Researcher: The target is pyridoxine/pyridoxamine 5'-phosphate oxidase from Janthinobacterium sp.: MSIADIRTDYTQAKLSELDTDPDPVAQFAKWFGEALRAEVPEPNAMSVSTVAANGRPSSRILLIKDFDQRGFTWFTNYESRKGQELAQNPHAALLFHWIPLEREVRIEGRVERVSSAESEQYFQSRPVKSRLSALASSQSHPVADRTALEAQYAKVEAQYGEHPPRPEHWGGYRLKPDYIEFWQGRASRLHDRIVYSLDKEGKWQRHRLQP

The starting design is an 81-residue minibinder: MSRGDEHLYDNLYEIKQKFPGVGINQIHEALELVRRGRGDEERRRRLARAVRAHLEASGQADAFDAFVAAVREAVEAARRR

Folding the sequences together gives this model.
């Protein structure tokens, strides 16, 4: 199957507020399923933007692990730059960019850590090698090269075998959305933009923005 | 990919709503493994343990068979197209 075949299926898509789900998480799930069906590379990949206390933004690519009515969840090292920024300013933006479909989803909200119990449960659900890698990485200072990281992995494997503990600062974040925008590119360049915003009663309102 | 496979993910969020403790990534993996039919036995066992644990933690300890049935039905429904 070629990229041209996938693009043909989606290049004339329209996005109307009357055709979208009133629940933006359900609408996201619909588009996520369409991205999976179209074999978009890494459709769970998202840019996560955070802001330091001084207003300086930074961003990086992460993989979403879960989403539902509670929000959008990923797992990471809490002591990373993004973790430090979230501790000072809990607001973040997520961007999903599904290039073959000419689609973007832009999500904003407040980020909280998930519980230690939830983080532990997710950590233990991962393959043993992934758990060992996470622990080896957390015990390393800046790594001079791949050989040093491989040596640290071997040490951790020898010490813990199939039962590595969760690193102290490894855990989950959940973004609780209050703004979600669906962007659909069109051949006319008059792109569709449907935005969901939470009102003061906690209900989602939909409206179209200009391209 | 066949036309039947294009509908495989139509019920992904419906399954999530029935089993909110199970992650979207785990539902996706379950759909893929059931679609393939055989192989990856270690992945299948690990996923089953993870799903059982997530169901238990979310107050649905007895729902594993219902989860498997929902995933199998989604795969079967996609194939009927």
């Amino acid at each position: 199957m070629s990229i041209a075949d996938i693009r043909t299926d989606y290049t004339q898509a329209k996005l109307s507020e009357l055709d979208t789900d009133p629940d933006p998480v359900a609408q996201f799930a619909k588009w996520f399923g369409e991205a999976l069906r179209a074999e978009v590379p890494e459709p769970n990949a998202m840019s996560v933007s955070t802001v330091a206390a001084n207003g300086r933004p930074s961003s990086r690519i992460l993989l979403i692990k879960d989403f539902d009515q509670r929000g959008f969840t990923w797992f990471t090292n809490y002591e990373s730059r993004k973790g430090q920024e979230l501790a000072q300013n809990p607001h973040a933006a997520l961007l999903f960019h599904w290039i073959p479909l000419e689609r973007e989803v832009r999500i904003e909200g407040r980020v909280e850590r998930v519980s230690s119990a939830e983080s532990e449960q997710y950590f233990q659900s991962r393959p043993v090698k992934s758990r060992l890698s996470a622990l080896a990485s957390s015990q390393s200072h800046p790594v001079a090269d791949r050989t040093a990281l491989e040596a640290q992995y071997a040490k951790v494997e020898a010490q813990y075998g199939e039962h590595p503990p969760r690193p102290e600062h490894w855990g989950g974040y959940r973004l609780k959305p209050d703004y979600i925008e669906f962007w659909q590119g069109r051949a006319s360049r008059l792109h569709d933009r449907i935005v969901y915003s939470l009102d003061k009663e906690g209900k989602w309102q939909r409206h179209r923005l200009q391209p | 990919m066949s036309r039947g496979d294009e509908h495989l993910y139509d019920n992904l969020y419906e399954i999530k709503q029935k089993f909110p403790g199970v992650g979207i990534n785990q539902i996706h993996e379950a759909l893929e493994l059931v679609r393939r039919g055989r192989g990856d036995e270690e992945r299948r066992r690990r996923l089953a343990r993870a799903v059982r644990a997530h169901l238990e933690a979310s107050g649905q300890a007895d729902a594993f068979d219902a989860f498997v049935a929902a995933v199998r039905e989604a795969v079967e429904a996609a194939r009927r197209r």

How does it sit?

Modeller: All structures and binding effects here are computed and would need experiments to confirm them. On binder helix 1, Tyr9 lies against target Gly33, Leu36 and Arg37, Tyr13 covers target Val25, Ala26 and Ala29, and Lys16 pairs with target Asp66 and Asp68. Helix 2 begins by hydrogen-bonding to the target strand at Lys65 and Asp66. Helix 3 meets target Gln121, Ser125 and Pro127.

Researcher: The first trial is Ala50→Leu, where the alanine rests on target Ser125. Does this variant bind more poorly or more strongly?

Modeller: Far more poorly, by prediction. Leucine still meets Ser125, but binder Lys16 loses its salt bridge to target Asp68. The branched side chain may unsettle the binder's seating.

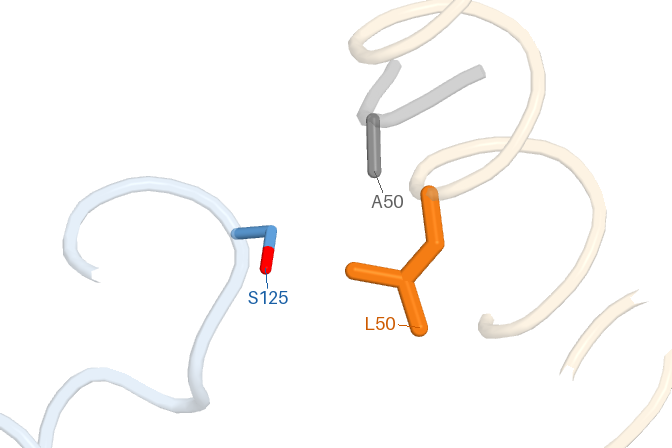
Ala50→Leu beside target Ser125, with the old side chain gray, the new one orange and target residues blue. Dashes in these pictures mark polar contacts in a single prediction; the text follows the consensus of the predictions, so the two can differ.

Researcher: Binder Glu6 contacts target Arg37, and Lys16 bridges the two target aspartates near Arg70. How does Glu6→Gln/Lys16→Arg affect the favourability of binding?

Modeller: Predicted favourability drops sharply. No reliable pose emerges, so there are no new contacts to interpret, and neither substitution can be singled out.

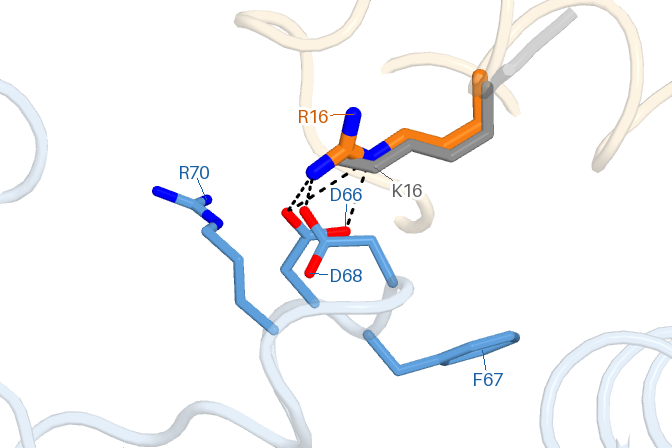
Lys16→Arg with target Asp66, Phe67, Asp68 and Arg70.

Researcher: His28, in binder helix 2, leans on target Leu36. What happens with His28→Val?

Modeller: Binding is predicted to improve, and this becomes the working design. Valine keeps the Leu36 contact, and a small hydrophobic group plausibly suits that leucine better than a polar ring.

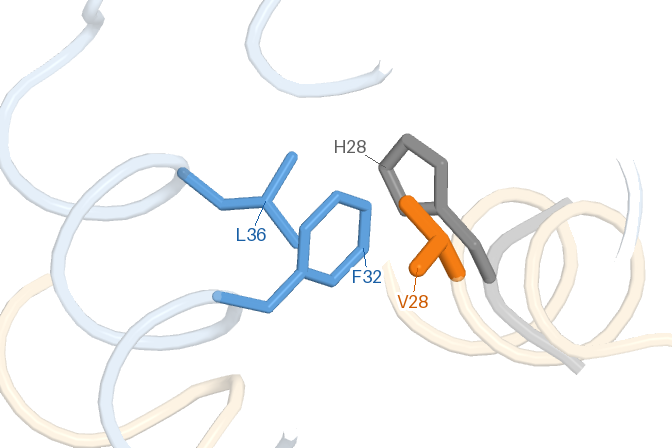
His28→Val with target Phe32 and Leu36.

Researcher: Binder Ile24 touches target Asp66 and Phe67, while His54 hydrogen-bonds to target Gln121 and Ser125. What does Ile24→Asn/His54→Gln do to the strength of the complex?

Modeller: Nothing notable in the prediction, so neither is kept. Asn24 retains the backbone bond to target Asp66 and adds a bond to Phe67's backbone, while Gln54 only grazes target Ser125. The pose shifts, and gains may offset losses.

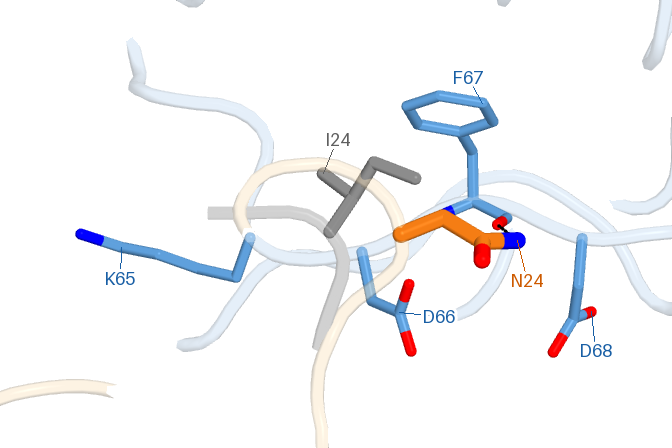
Ile24→Asn with target Lys65, Asp66, Phe67 and Asp68.

Researcher: Gly23→Thr/His54→Ala replaces that same histidine and a loop glycine that brushes target Asp66. In brief, what is the expected effect?

Modeller: It is expected to enhance binding, and both are carried forward. Thr23 settles against target Asp66 and Tyr122, and binder Ile24 reaches target Phe32. Ala54 gives up the histidine's hydrogen bonds, so those appear dispensable, though either substitution could drive the gain.

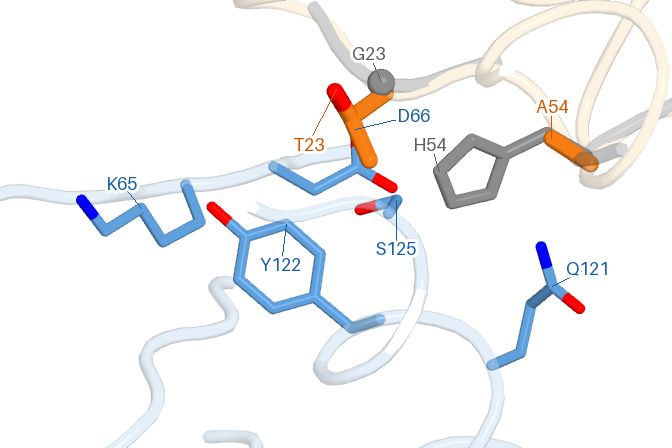
Gly23→Thr/His54→Ala with target Lys65, Asp66, Gln121, Tyr122 and Ser125.

Researcher: Binder Ile24 now sits among target Phe32, Asp66 and Phe67. How does the Ile24→Trp variant compare with the working design?

Modeller: It is predicted to bind far more poorly, with no dependable placement on the target. The indole is probably too large for that space.

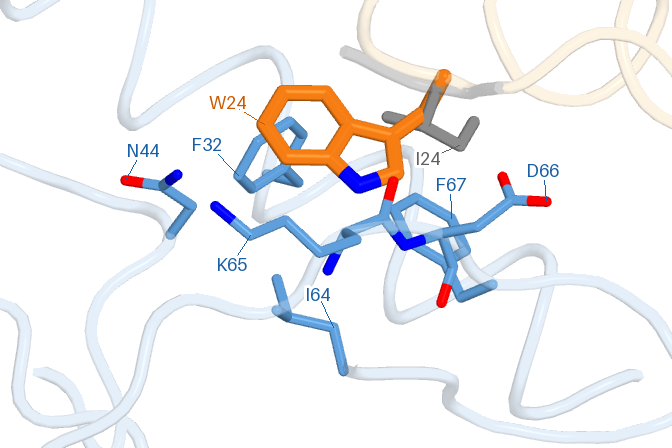
Ile24→Trp with target Phe32, Asn44 and Ile64 through Phe67.

Researcher: Binder Tyr13 covers its helical patch and hydrogen-bonds to target Gln69, and Arg46 lies on target Pro127. How does Tyr13→Ile/Arg46→Ile affect favourability?

Modeller: Computed favourability goes down. Ile13 keeps target Ala26 and Ala29 but loses Val25, Asp68 and Gln69, while Ile46 leaves the proline. Shorter reach at either position could be responsible.

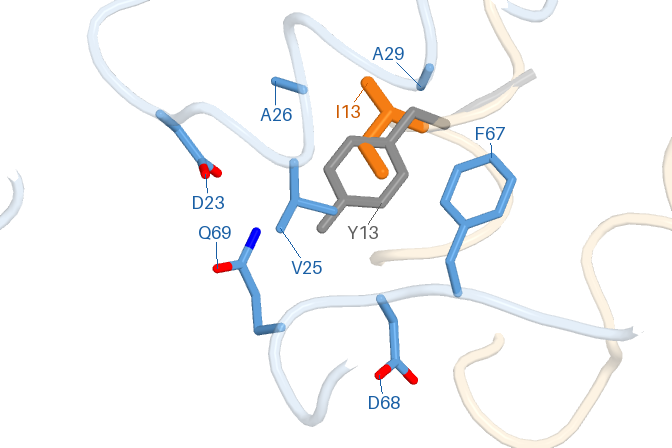
Tyr13→Ile with target Val25, Ala26, Ala29 and Gln69.

Researcher: Binder Ser2 skims target Glu39, and Asn25 touches target Lys65 and bonds to Ile64's backbone. What happens with Ser2→Arg/Asn25→Asp?

Modeller: Predicted binding improves, and both join the working design. Arg2 finds no lasting partner. Asp25 pairs backbone to backbone with target Lys65 and hydrogen-bonds to target Tyr122, fitting against both. Its negative charge may suit the nearby lysine, although this trial does not isolate it.

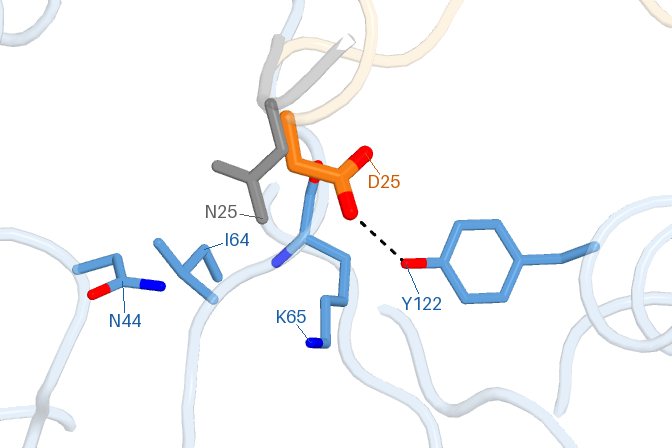
Asn25→Asp with target Asn44, Ile64, Lys65 and Tyr122.

Researcher: What does Thr23→Ile, at the contact with target Asp66 and Tyr122, do to the complex?

Modeller: Its modelled strength hardly changes, so threonine stays. Isoleucine touches the same pair, suggesting that filling this spot matters more than the hydroxyl. Binder Asp25 loses its bond to target Tyr122 without evident net cost.

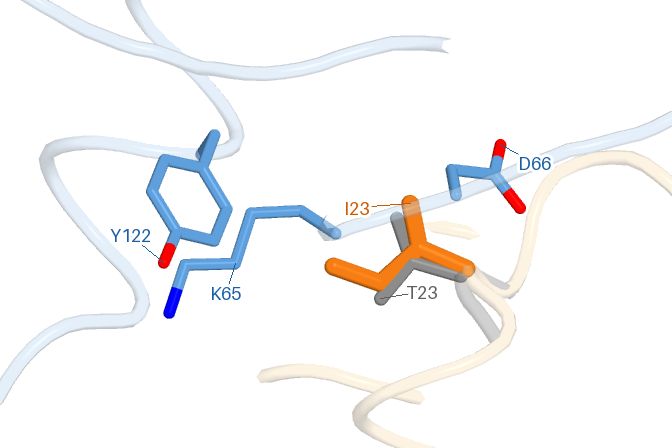
Thr23→Ile with target Lys65, Asp66 and Tyr122.

Researcher: In binder helix 3, Ala50 rests on target Ser125 and Ala57 scarcely reaches target Gln121. What should I expect from Ala50→His/Ala57→Thr?

Modeller: It is expected to diminish binding slightly. His50 bonds to the backbone of target Gln124 and Ser125, and Thr57 stays peripheral. Binder Arg46, however, loses its hold on target Ser125 and Pro127, which may outweigh the new bonds.

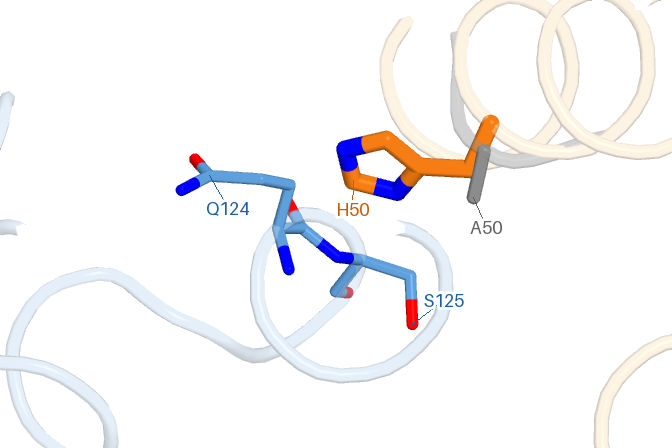
Ala50→His with target Gln124 and Ser125.

Researcher: Tyr13→Pro/Asp25→Ser changes the ring on the target helix and the aspartate beside target Lys65 and Tyr122. Does it bind more strongly or more poorly?

Modeller: Far more poorly, according to the prediction. Ser25 still bonds to target Lys65 but leaves Tyr122, and Pro13 merely grazes target Ala29. Binder Tyr9 also loses target Gly33 and Arg37, as might follow if proline distorts helix 1.

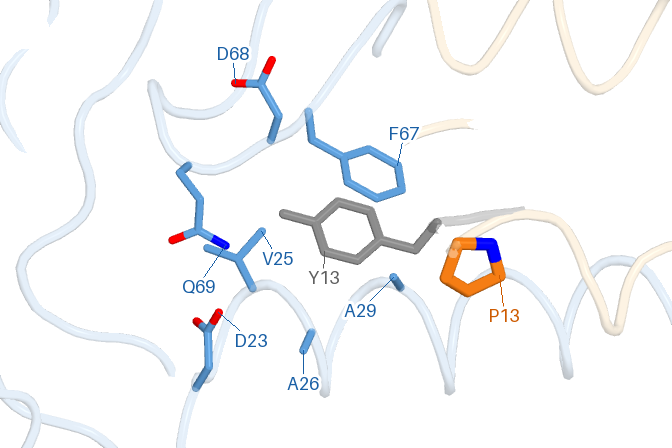
Tyr13→Pro with target Val25, Ala26, Ala29 and Gln69.

Researcher: How is favourability affected by Ala57→Thr alone, at the fringe near target Gln121?

Modeller: It is predicted to be essentially unaffected, and alanine stays. Threonine hardly reaches Gln121 either, which points to His50 as the source of the earlier pair's slight loss.

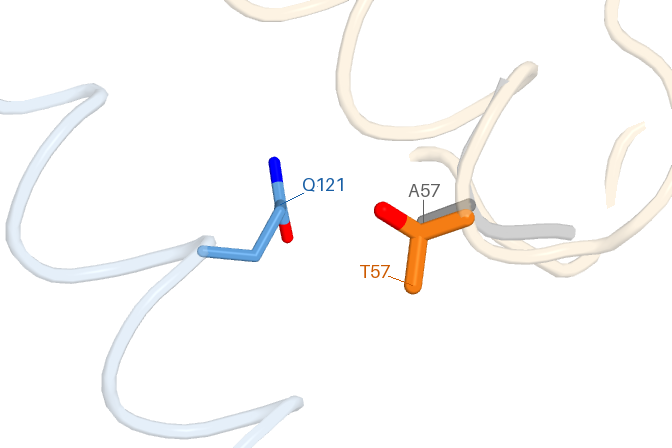
Ala57→Thr with target Gln121.

Researcher: Binder Ala53 also makes only glancing contact with target Gln121. What happens with Ala53→Gln?

Modeller: Predicted binding stays level, and the working design is unchanged. The longer side chain gains no firmer contact, so this position seems marginal too.

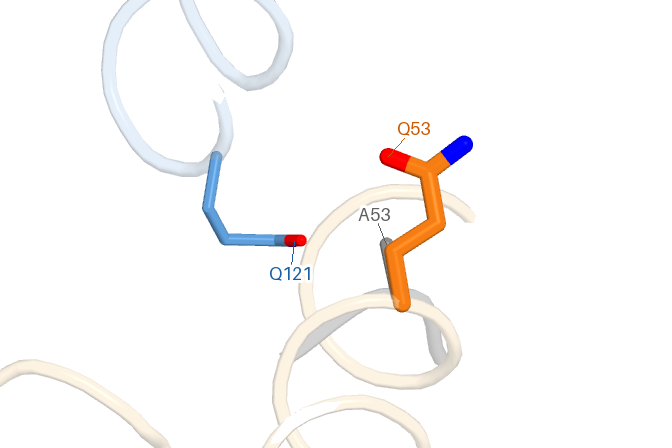
Ala53→Gln with target Gln121.

Researcher: Tyr13→Trp/Ile24→Pro replaces the tyrosine bonded to target Gln69 and the isoleucine whose backbone bonds to target Asp66. What does that do to the complex?

Modeller: It weakens it greatly in the model. Trp13 covers the patch but lacks the Gln69 hydrogen bond. Pro24, having no amide hydrogen, loses the Asp66 bond, and binder Asp25 loses its backbone pairing with target Lys65. Disrupted strand contacts are a likely cause, though tryptophan may contribute.

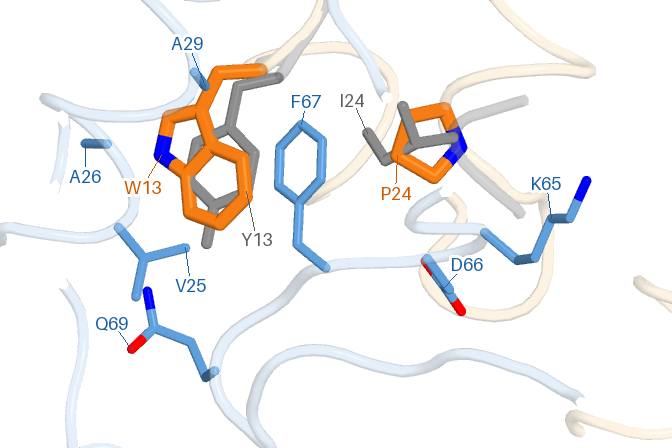
Tyr13→Trp/Ile24→Pro with target Val25, Ala26, Ala29, Lys65, Asp66, Phe67 and Gln69.

Researcher: Binder Met1 touches target Arg37, and Tyr13 spans target Val25, Ala26, Ala29 and Gln69. What is the expected effect of Met1→Val/Tyr13→Asp?

Modeller: It is expected to diminish binding. Val1 keeps target Arg37, whereas Asp13 retains only the two target alanines. A short, charged side chain probably suits this largely nonpolar patch poorly, although the two substitutions are not separated.

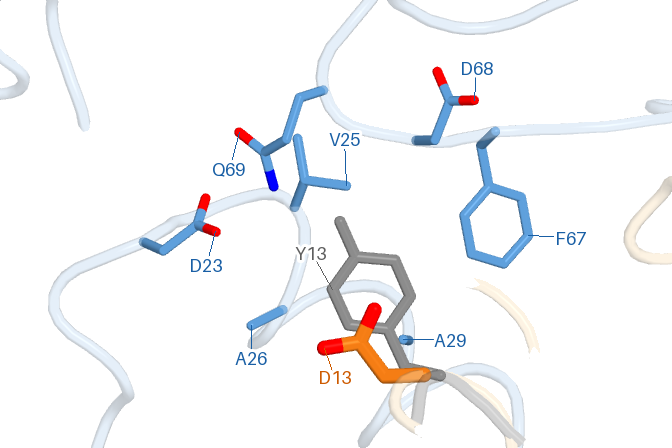
Tyr13→Asp with target Asp23, Val25, Ala26, Ala29, Asp68 and Gln69.

Researcher: Which design ranks best overall?

Modeller: The one carrying Ser2→Arg/Gly23→Thr/Asn25→Asp/His28→Val/His54→Ala, which has a confidently modelled interface and is predicted to bind far better than the start: MRRGDEHLYDNLYEIKQKFPGVTIDQIVEALELVRRGRGDEERRRRLARAVRAALEASGQADAFDAFVAAVREAVEAARRR

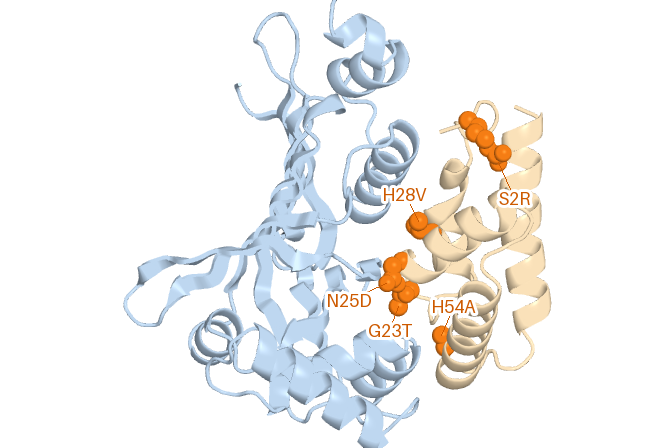
The final complex, with the target pale blue, the binder pale orange and side chains that differ from the start as orange spheres.

Researcher: What does this target want from a binder?

Modeller: The predictions favor a close fit around the start of binder helix 2. That means threonine or isoleucine at 23 against target Asp66 and Tyr122, a medium-sized residue at 24 with its backbone free to bond to the strand, probably aspartate at 25 beside target Lys65, and a small hydrophobe at 28 on target Leu36.

On helix 1, they favor keeping Tyr13, which combines nonpolar coverage with a hydrogen bond. Every variant replacing it fares worse, though each carries a second substitution. The best design also retains Tyr9 and the Lys16 salt bridges, whose separate contributions are untested. On helix 3, alanine suffices at 50, 53, 54 and 57.

They disfavor tryptophan at 24, leucine at 50 and, less certainly, proline at 13 or 24.